Target, a DUF4440 domain-containing protein from Bacillales: MNYEEALKKYIEATNTHDFNNVKKVLHDKAIYWFTNKTCTSISDIQNYFENAWKLIKEEVYTAKDIQWISTDQNSATCIYTYHYEGYYNGKLVSGNGRATNIFIKTNNNEWKLIHEHLSSLA

Starting binder, a nanobody (VHH) numbered sequentially along its chain: QLQLVESGGGLVQAGGSLRLSCTASGSADIMGWFRQGPGKEREFVASIIWSNGSTYYVDSVKGRFTISRDNAKNTLYLQMNSLKSEDTAVYYCAALKLDGRPPYEHWGKGTRVTVSS

A model of the two together, with the target as the first chain:
């Protein structure tokens, strides 16, 4: 499995709306910088995702314009525009922003997400 | 940060009318009204998509309440007609900004509406 597949699996996992699936693709020391919240533990990240799925029902999260800006044997960094859509109080809504993801290759030859930074569009 | 200030609450007899206002300090993608009656959970009342004016209402207020906006004043309104005792609640203005994940909800402090029989 390479880092491009790791990003695909991460996006697929978040779209299951089940944190057990997301946890499988996260490094134990993953850190997230969300637009309005810092998460420095798996528990913090879990609470973030579960709150997001409560607010936006049937959320579909996608990444577009993916660029791998730094890659080597054991690390890969990408940037992309994220998009989500889903239901807020029964009404279809959507949002966009920017994402940076950092993946590292573990001793098991698995690629794990160690950092995500989300920000607004410029 | 985005600030929301409600006004227009008060005491009114059943069958009467009130208009609530909510002035926002900045832009939002969706604005709406929620209410919390005595001993109840906060519930959705009405919303409007700011850019195109599309509205949505909970069934219990359809035909009696009208949500509207004034873009120039960054102000949301709720016209409440044919008021009933079950409409008694604290009414909260809410705004949602969709450019974050999760989206950001902002809440006003609320304005009290009491409908007497």
């Amino acid at each position: 499995m390479n880092y491009e597949e790791a990003l695909k699996k991460y996006i697929e996992a978040t779209n299951t709306h089940d944190f057990n699936n997301v946890k499988k693709v996260l490094h134990d020391k993953a850190i997230y910088w969300f637009t309005n919240k810092t998460c420095t533990s798996i528990s913090d990240i879990q609470n973030y995702f579960e709150n997001a799925w409560k607010l936006i029902k049937e959320e579909v999260y996608t990444a577009k314009d993916i660029q791998w800006i730094s890659t080597d044997q054991n690390s890969a960094t990408c940037i992309y525009t994220y998009h989500y859509e889903g239901y807020y109080n029964g009404k279809l809504v959507s949002g966009n922003g920017r994402a940076t993801n950092i993946f590292i290759k573990t001793n098991n030859n698995e690629w794990k997400l160690i950092h995500e930074h989300l920000s607004s569009l410029a | 940060q985005l600030q929301l200030v409600e006004s227009g609450g008060g005491l009114v007899q059943a069958g009467g009318s009130l208009r609530l206002s909510c002035t926002a300090s900045g832009s939002a993608d969706i604005m709406g009204w929620f209410r919390q009656g005595p001993g109840k959970e906060r519930e959705f009342v009405a919303s409007i998509i700011w850019s195109n004016g599309s509205t949505y209402y909970v069934d219990s207020v359809k035909g009696r309440f009208t949500i509207s906006r004034d873009n120039a004043k960054n102000t949301l309104y709720l016209q409440m007609n044919s008021l009933k005792s079950e409409d008694t609640a604290v009414y909260y203005c809410a705004a949602l900004k969709l450019d974050g994940r999760p989206p950001y909800e902002h809440w006003g402090k609320g304005t009290r509406v009491t409908v007497s029989s």

All structures and binding outcomes described here were computed rather than measured.

## Mutant 1: L98Q

L98Q on the binder sent predicted binding sharply down from the starting design. L98 had rested against target V93 and S94, with a backbone hydrogen bond to Y84. The mutant could not be placed reliably on the target, so its contacts are unknown, but a polar amide may be a poor partner for the nonpolar target V93.

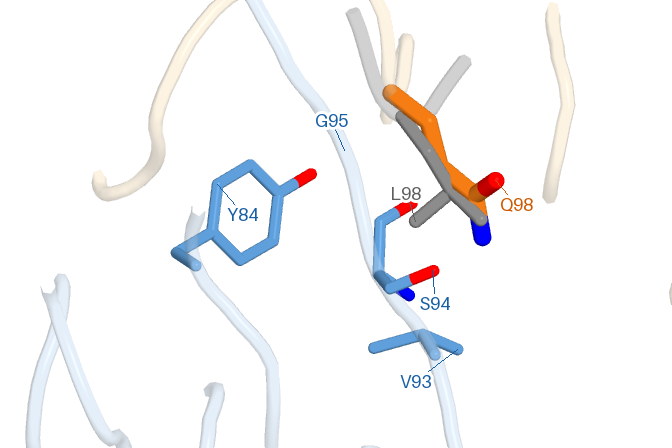
L98Q beside target Y84, V93, S94 and G95, with the old side chain gray, the new one orange and target residues blue. Only one of the repeated predictions is pictured each time, with dashes for its possible hydrogen bonds; a bond that most other predictions lack is treated as absent in the text.

## Mutant 2: Y56P/P103V

Y56P/P103V was predicted to leave the binder holding the target more tightly than the starting design. Y56 had only grazed target N89 and K91, whereas P56 packed against N89. Position 103 moved from target L55, I56 and Y84 to the helical residues Y48, N51 and A52, a surface that may suit a compact, nonpolar valine. Binder S47 and I49 also engaged target Y88, while I30 left target V93. Neither replacement was tested alone, and both were carried forward.

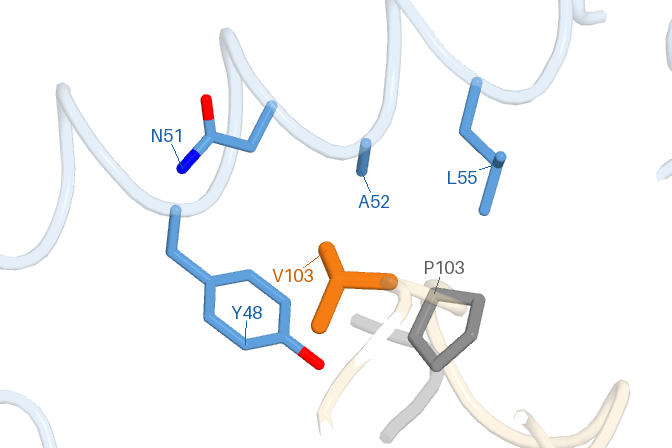
P103V near target Y48, N51, A52 and L55, with the old binder laid onto the new pose.

## Mutant 3: P102S/V103E

Computed binding placed P102S/V103E far below the best design so far, mutant 2. P102 had packed against target I56 and Y84, and serine offered a hydrogen bond to Y84 instead. E103 stayed against target Y48 and hydrogen-bonded to N51, but lost A52. Further hydrogen bonds formed nearby, which suggested that added polar contacts could not make up for lost nonpolar packing here.

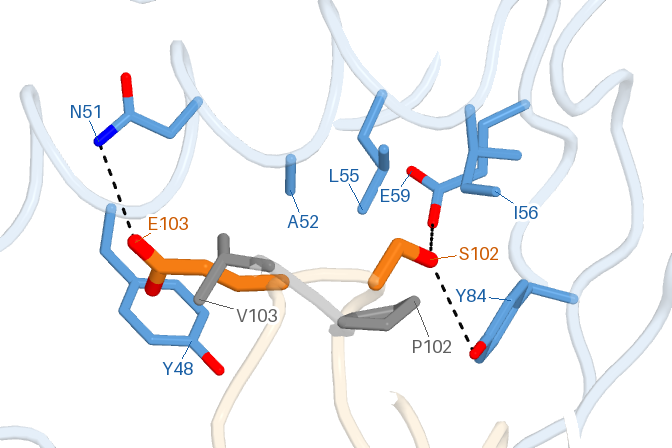
P102S/V103E with target Y48, N51, A52, I56 and Y84.

## Mutant 4: G100H/R101Y

With G100H/R101Y on the binder, predicted binding was down relative to mutant 2. H100 kept glycine's backbone hydrogen bond to target Y82. R101 had lain against target T14, F34, F49 and Y61, with hydrogen bonds to T14 and Y48 and a salt bridge to E59. Tyrosine packed on target F34, K37 and Y48 without those polar links. A rigid, neutral ring probably could not match arginine's reach and charge, though histidine may have contributed.

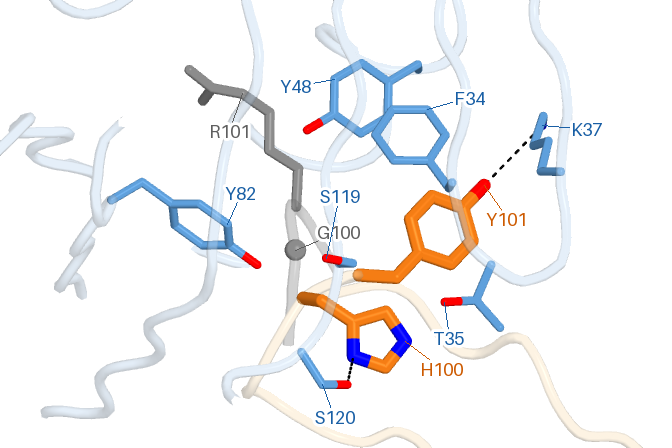
G100H/R101Y with target F34, K37, Y48 and Y82.

## Mutant 5: D99S/G100M

D99S/G100M was expected to leave the binder attached much less tightly than mutant 2. Position 99 exchanged packing on target T35 for a backbone hydrogen bond to Y82, while the backbone bond from position 100 switched from target Y82 to Y84. Binder R101 lost its hydrogen bond to target T14. Glycine permits backbone angles that other residues disfavor, so its removal may have reseated the loop.

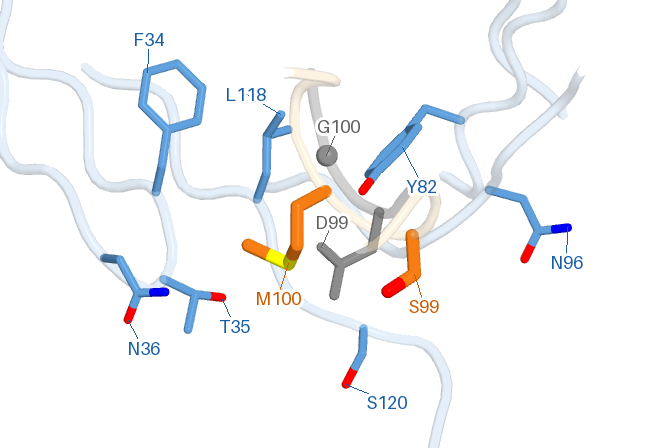
D99S/G100M with target F34, T35, Y82 and L118.

## Mutant 6: P102S/V103P

The prediction for P102S/V103P fell well below mutant 2. S102 contacted target Y48 instead of I56 and Y84, and the restored P103 lay against target A52 and I56. Binder S47, I49 and P56 lost their contacts with target Y88 and N89. Moving the proline along by one position thus appeared to undo much of the arrangement seen in mutant 2.

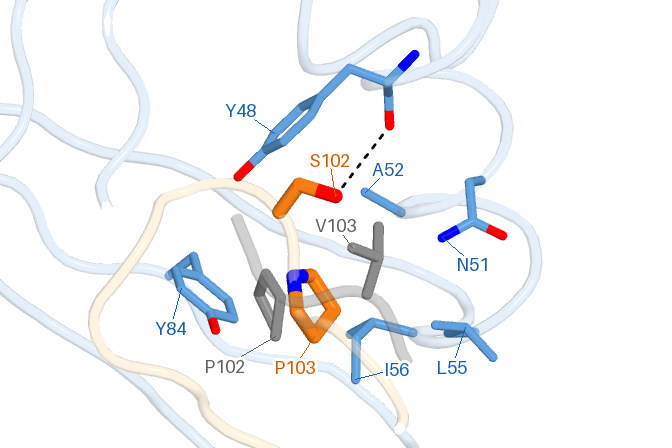
P102S/V103P with target Y48, A52, I56 and Y84.

## Mutant 7: P56T/P102I

P56T/P102I on the binder brought modelled binding steeply down from mutant 2. T56 gave up proline's packing on target N89 and only brushed K91. I102 met target F34, K37 and Y48 rather than I56 and Y84, and the binder shifted on the target. Nonpolar character alone may not suffice at 102, although two prolines were removed together and their effects could not be separated.

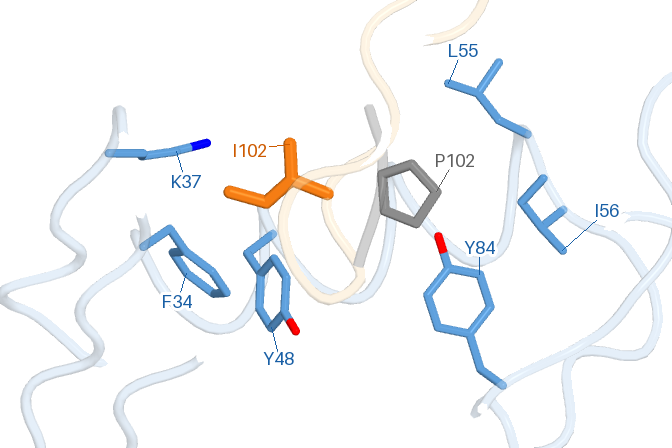
P102I with target F34, K37, Y48, I56 and Y84.

## Mutant 8: D99Y/R101K

D99Y/R101K was predicted to leave a far looser complex than mutant 2. No dependable pose emerged to explain the drop. Lysine kept the positive charge but lacked the flat guanidinium group of R101, which may have suited the aromatic and polar target residues around it. Tyrosine also added bulk where D99 had touched target T35.

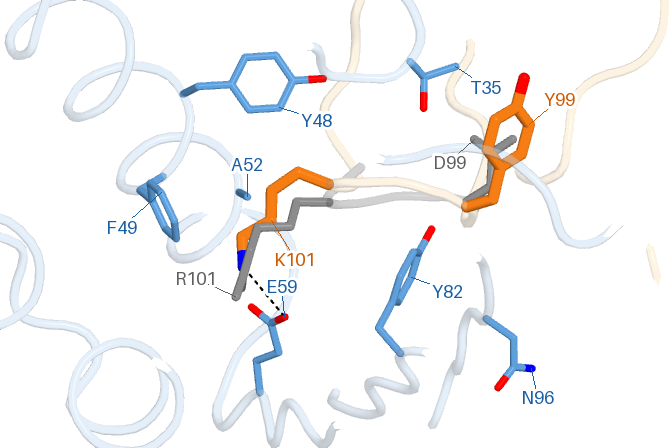
D99Y/R101K with target T35, Y48, F49, E59 and Y82.

## Mutant 9: I30K/L96E

Modelling against the target ranked I30K/L96E far beneath mutant 2. Binder I30 had packed on target Y88, and binder L96 on target L55. The mutant's placement was too uncertain to assign contacts. Both replacements put charges at sites of hydrophobic packing, where shedding their surrounding water would probably be costly.

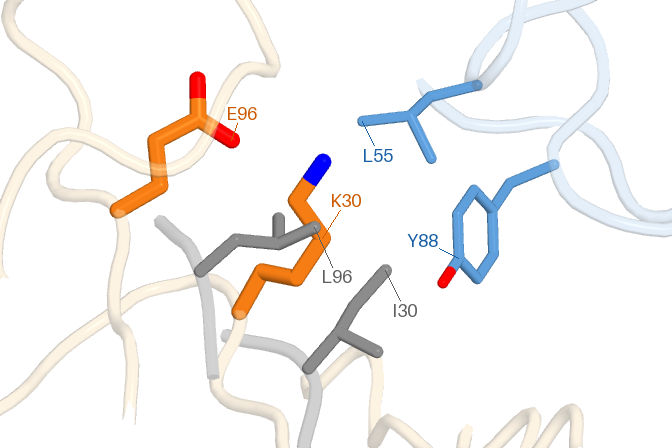
I30K/L96E with target L55 and Y88.

## Mutant 10: S54D/G100I

With S54D/G100I on the binder, computed binding was lower than for mutant 2. D54 packed against target K91, which serine had scarcely reached. As in mutant 5, the backbone bond from position 100 moved from target Y82 to Y84. Binder D99 also lost target T35, and binder V103 lost target N51. A branched side chain at 100 may have disturbed the loop more than the contact at 54 could offset.

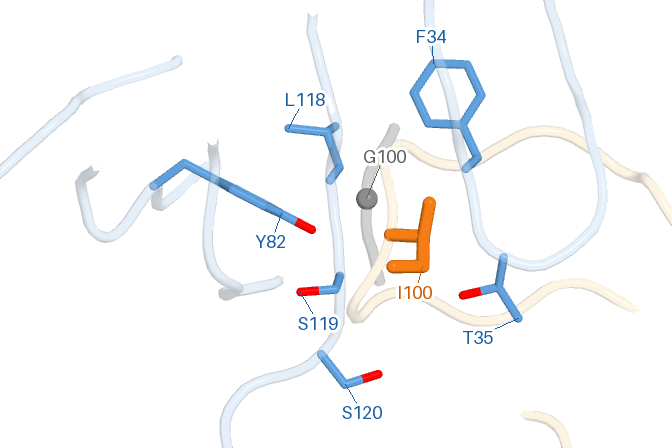
G100I with target F34, T35, Y82 and L118.

## Mutant 11: I30L/S47A

I30L/S47A was expected to leave the binder holding on about as tightly as mutant 2. Leucine preserved the packing of position 30 on target Y88, whereas alanine lacked the hydroxyl for S47's hydrogen bond to that residue. The pose shifted, bringing binder F34, P56 and L96 against target N89, K91 and Y88, respectively. These contacts may have balanced those lost. Neither replacement was retained.

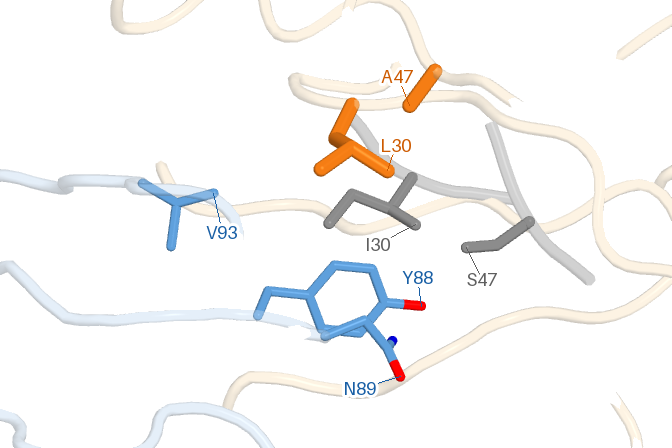
I30L/S47A with target Y88, N89 and V93.

## Mutant 12: N52D/E105D

Computed binding put N52D/E105D above mutant 2. The shorter D105 kept glutamate's packing on target N36 and added a hydrogen bond to it. N52 had made no consistent contact, while D52 just reached target K91, whose positive charge could attract it. Either change might explain the gain, which came although binder R101 lost its hydrogen bond to target T14 and binder Y104 its packing on target Y88. This mutant became the best design so far.

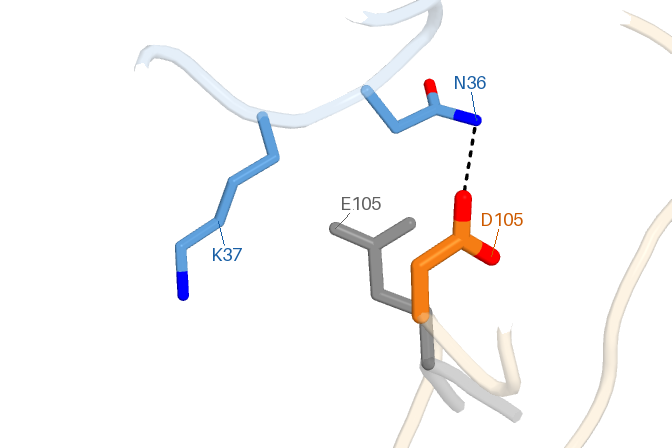
E105D with target N36 and K37.

## Mutant 13: I30L/P56E

I30L/P56E on the binder took predicted binding far down from mutant 12. L30 still packed on target Y88, and E56 both packed on and hydrogen-bonded to target N89, so the local contacts did not explain the loss. Farther away, binder R101 lost contacts with target T14 and Y48. Because I30L had been tolerated in mutant 11, removal of the rigid proline or addition of a charge at 56 was the likelier cause.

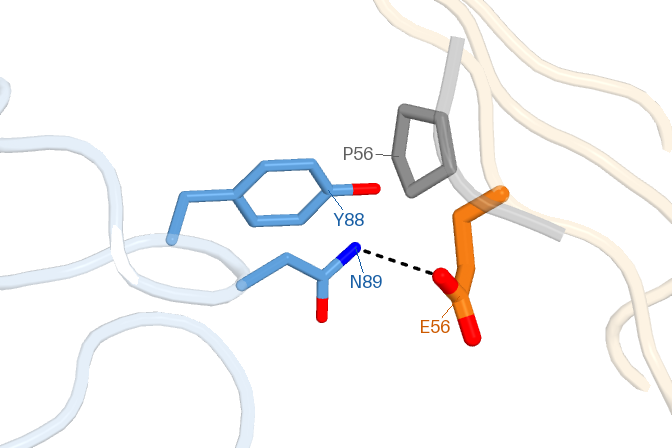
P56E with target Y88 and N89.

## Mutant 14: P102L

P102L was predicted to leave the binder much more weakly bound than mutant 12. Leucine lost proline's packing on target I56 and Y84 and only skimmed A52 and L55. This single replacement isolated the importance of P102. Since leucine is also nonpolar, proline's compact ring and constrained backbone were probably what suited the site.

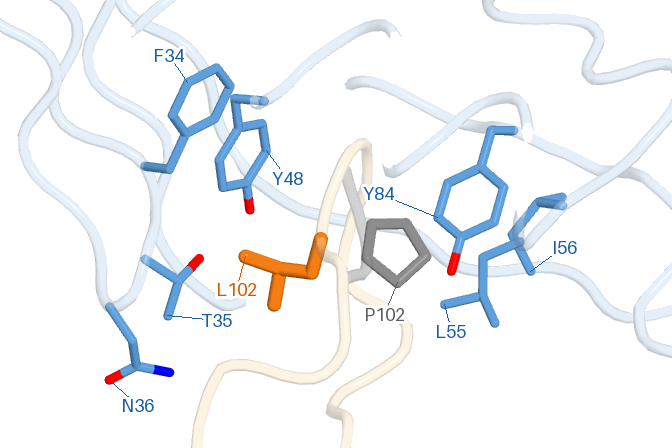
P102L with target Y48, L55, I56 and Y84.

## Mutant 15: Y104W

Modelling placed Y104W ahead of mutant 12. Y104 had packed on target L55 and hydrogen-bonded to Y88, whereas tryptophan packed against both. Binder P102 also gained contact with target L55, and binder H106 formed a hydrogen bond to target N36. The broader indole ring probably covered this hydrophobic patch well enough to outweigh the lost bond. Y104W was carried forward.

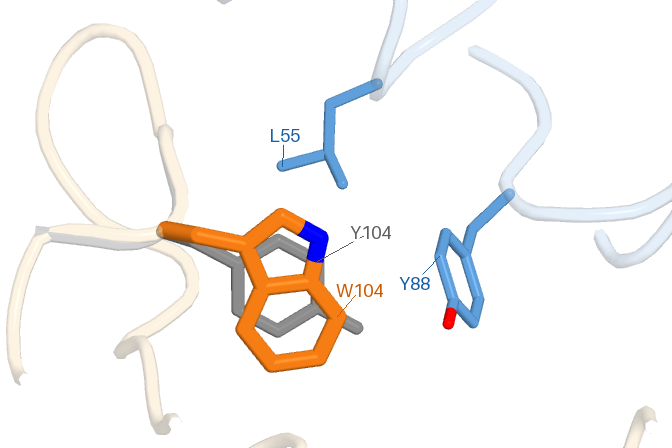
Y104W with target L55 and Y88.

## Mutant 16: L98F/P102E

With L98F/P102E on the binder, predicted binding dropped far below the best design so far, mutant 15. F98 retained contact with target V93 and added packing and a backbone hydrogen bond to Y84. E102 kept only a glancing contact with target L55, where proline had packed on L55, I56 and Y84. Given mutant 14, losing P102 could account for the decline, leaving the effect of F98 unresolved.

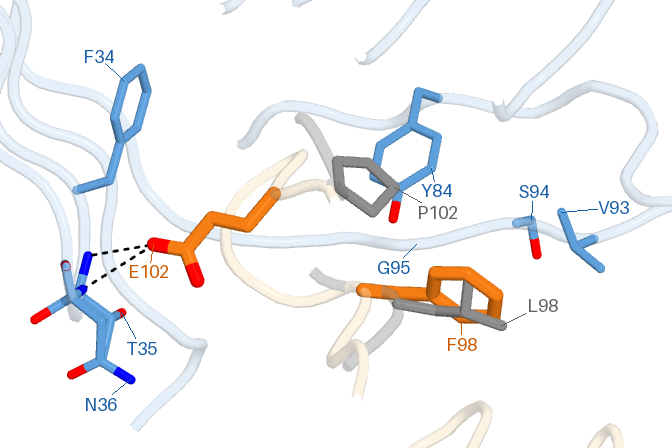
L98F/P102E with target F34, N36, Y84 and V93.

## Mutant 17: D99A/G100P

D99A/G100P was expected to leave the binder gripping far less tightly than mutant 15. Position 99 made only marginal contacts before and after. P100 kept the backbone hydrogen bond to target Y82 and added packing on L118 and S119, but neighboring binder R101 lost its packing on target T14 and F49. Stiffening the backbone at 100 may have pulled the arginine out of place.

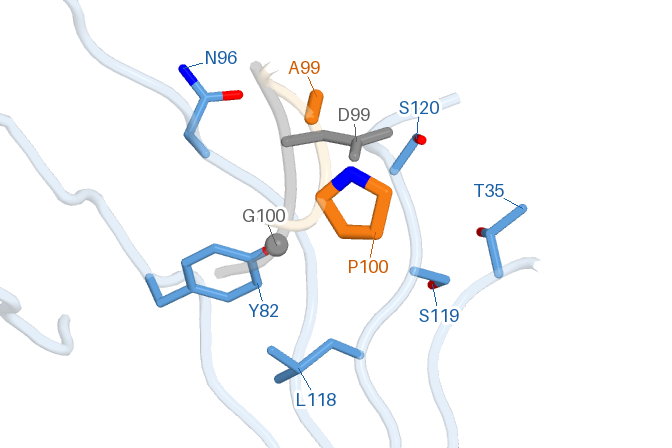
D99A/G100P with target Y82, N96, L118, S119 and S120.

## What the predictions favor

The best design overall was mutant 15, which carried N52D/Y56P/P103V/Y104W/E105D. Its predicted binding was far better than that of the starting design, and its interface was modelled with confidence.

Final sequence: QLQLVESGGGLVQAGGSLRLSCTASGSADIMGWFRQGPGKEREFVASIIWSDGSTPYVDSVKGRFTISRDNAKNTLYLQMNSLKSEDTAVYYCAALKLDGRPVWDHWGKGTRVTVSS

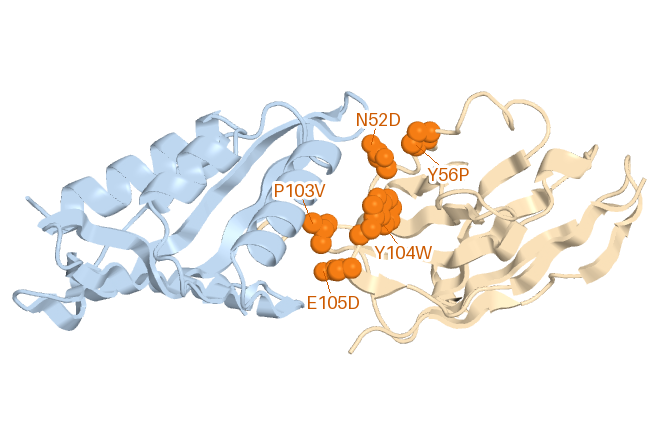
The final complex, with the target pale blue, the binder pale orange and side chains that differ from the start as orange spheres.

The predictions favored an interface carried mainly by binder residues 96 to 106, centered on a flexible G100, a long cationic R101 and a compact P102. In the final model, G100 bonded through its backbone to target Y82, and P102 packed on target L55, I56 and Y84. R101 lay against target T14, F34, F49, Y61 and L118, with a hydrogen bond to Y10 and a salt bridge now to E116. Every mutant that altered these three positions ranked lower, although only P102 was tested alone.

Around this core, the models favored nonpolar binder side chains: L98 on target V93, V103 on the helix bearing Y48 and A52, W104 across L55 and Y88, L96 on L55, and I30 and I49 on Y88. Single replacements supported leucine over glutamine at 98 and tryptophan over tyrosine at 104. Paired replacements supported proline at 56, against target N89, and short acidic residues at 105 and 52, which in the final model formed a hydrogen bond to target N36 and a salt bridge to target K91, respectively.

The predictions argued against replacing binder G100, R101, P102 or P56, placing charged or polar groups on the hydrophobic patches, and trading close packing for extra hydrogen bonds.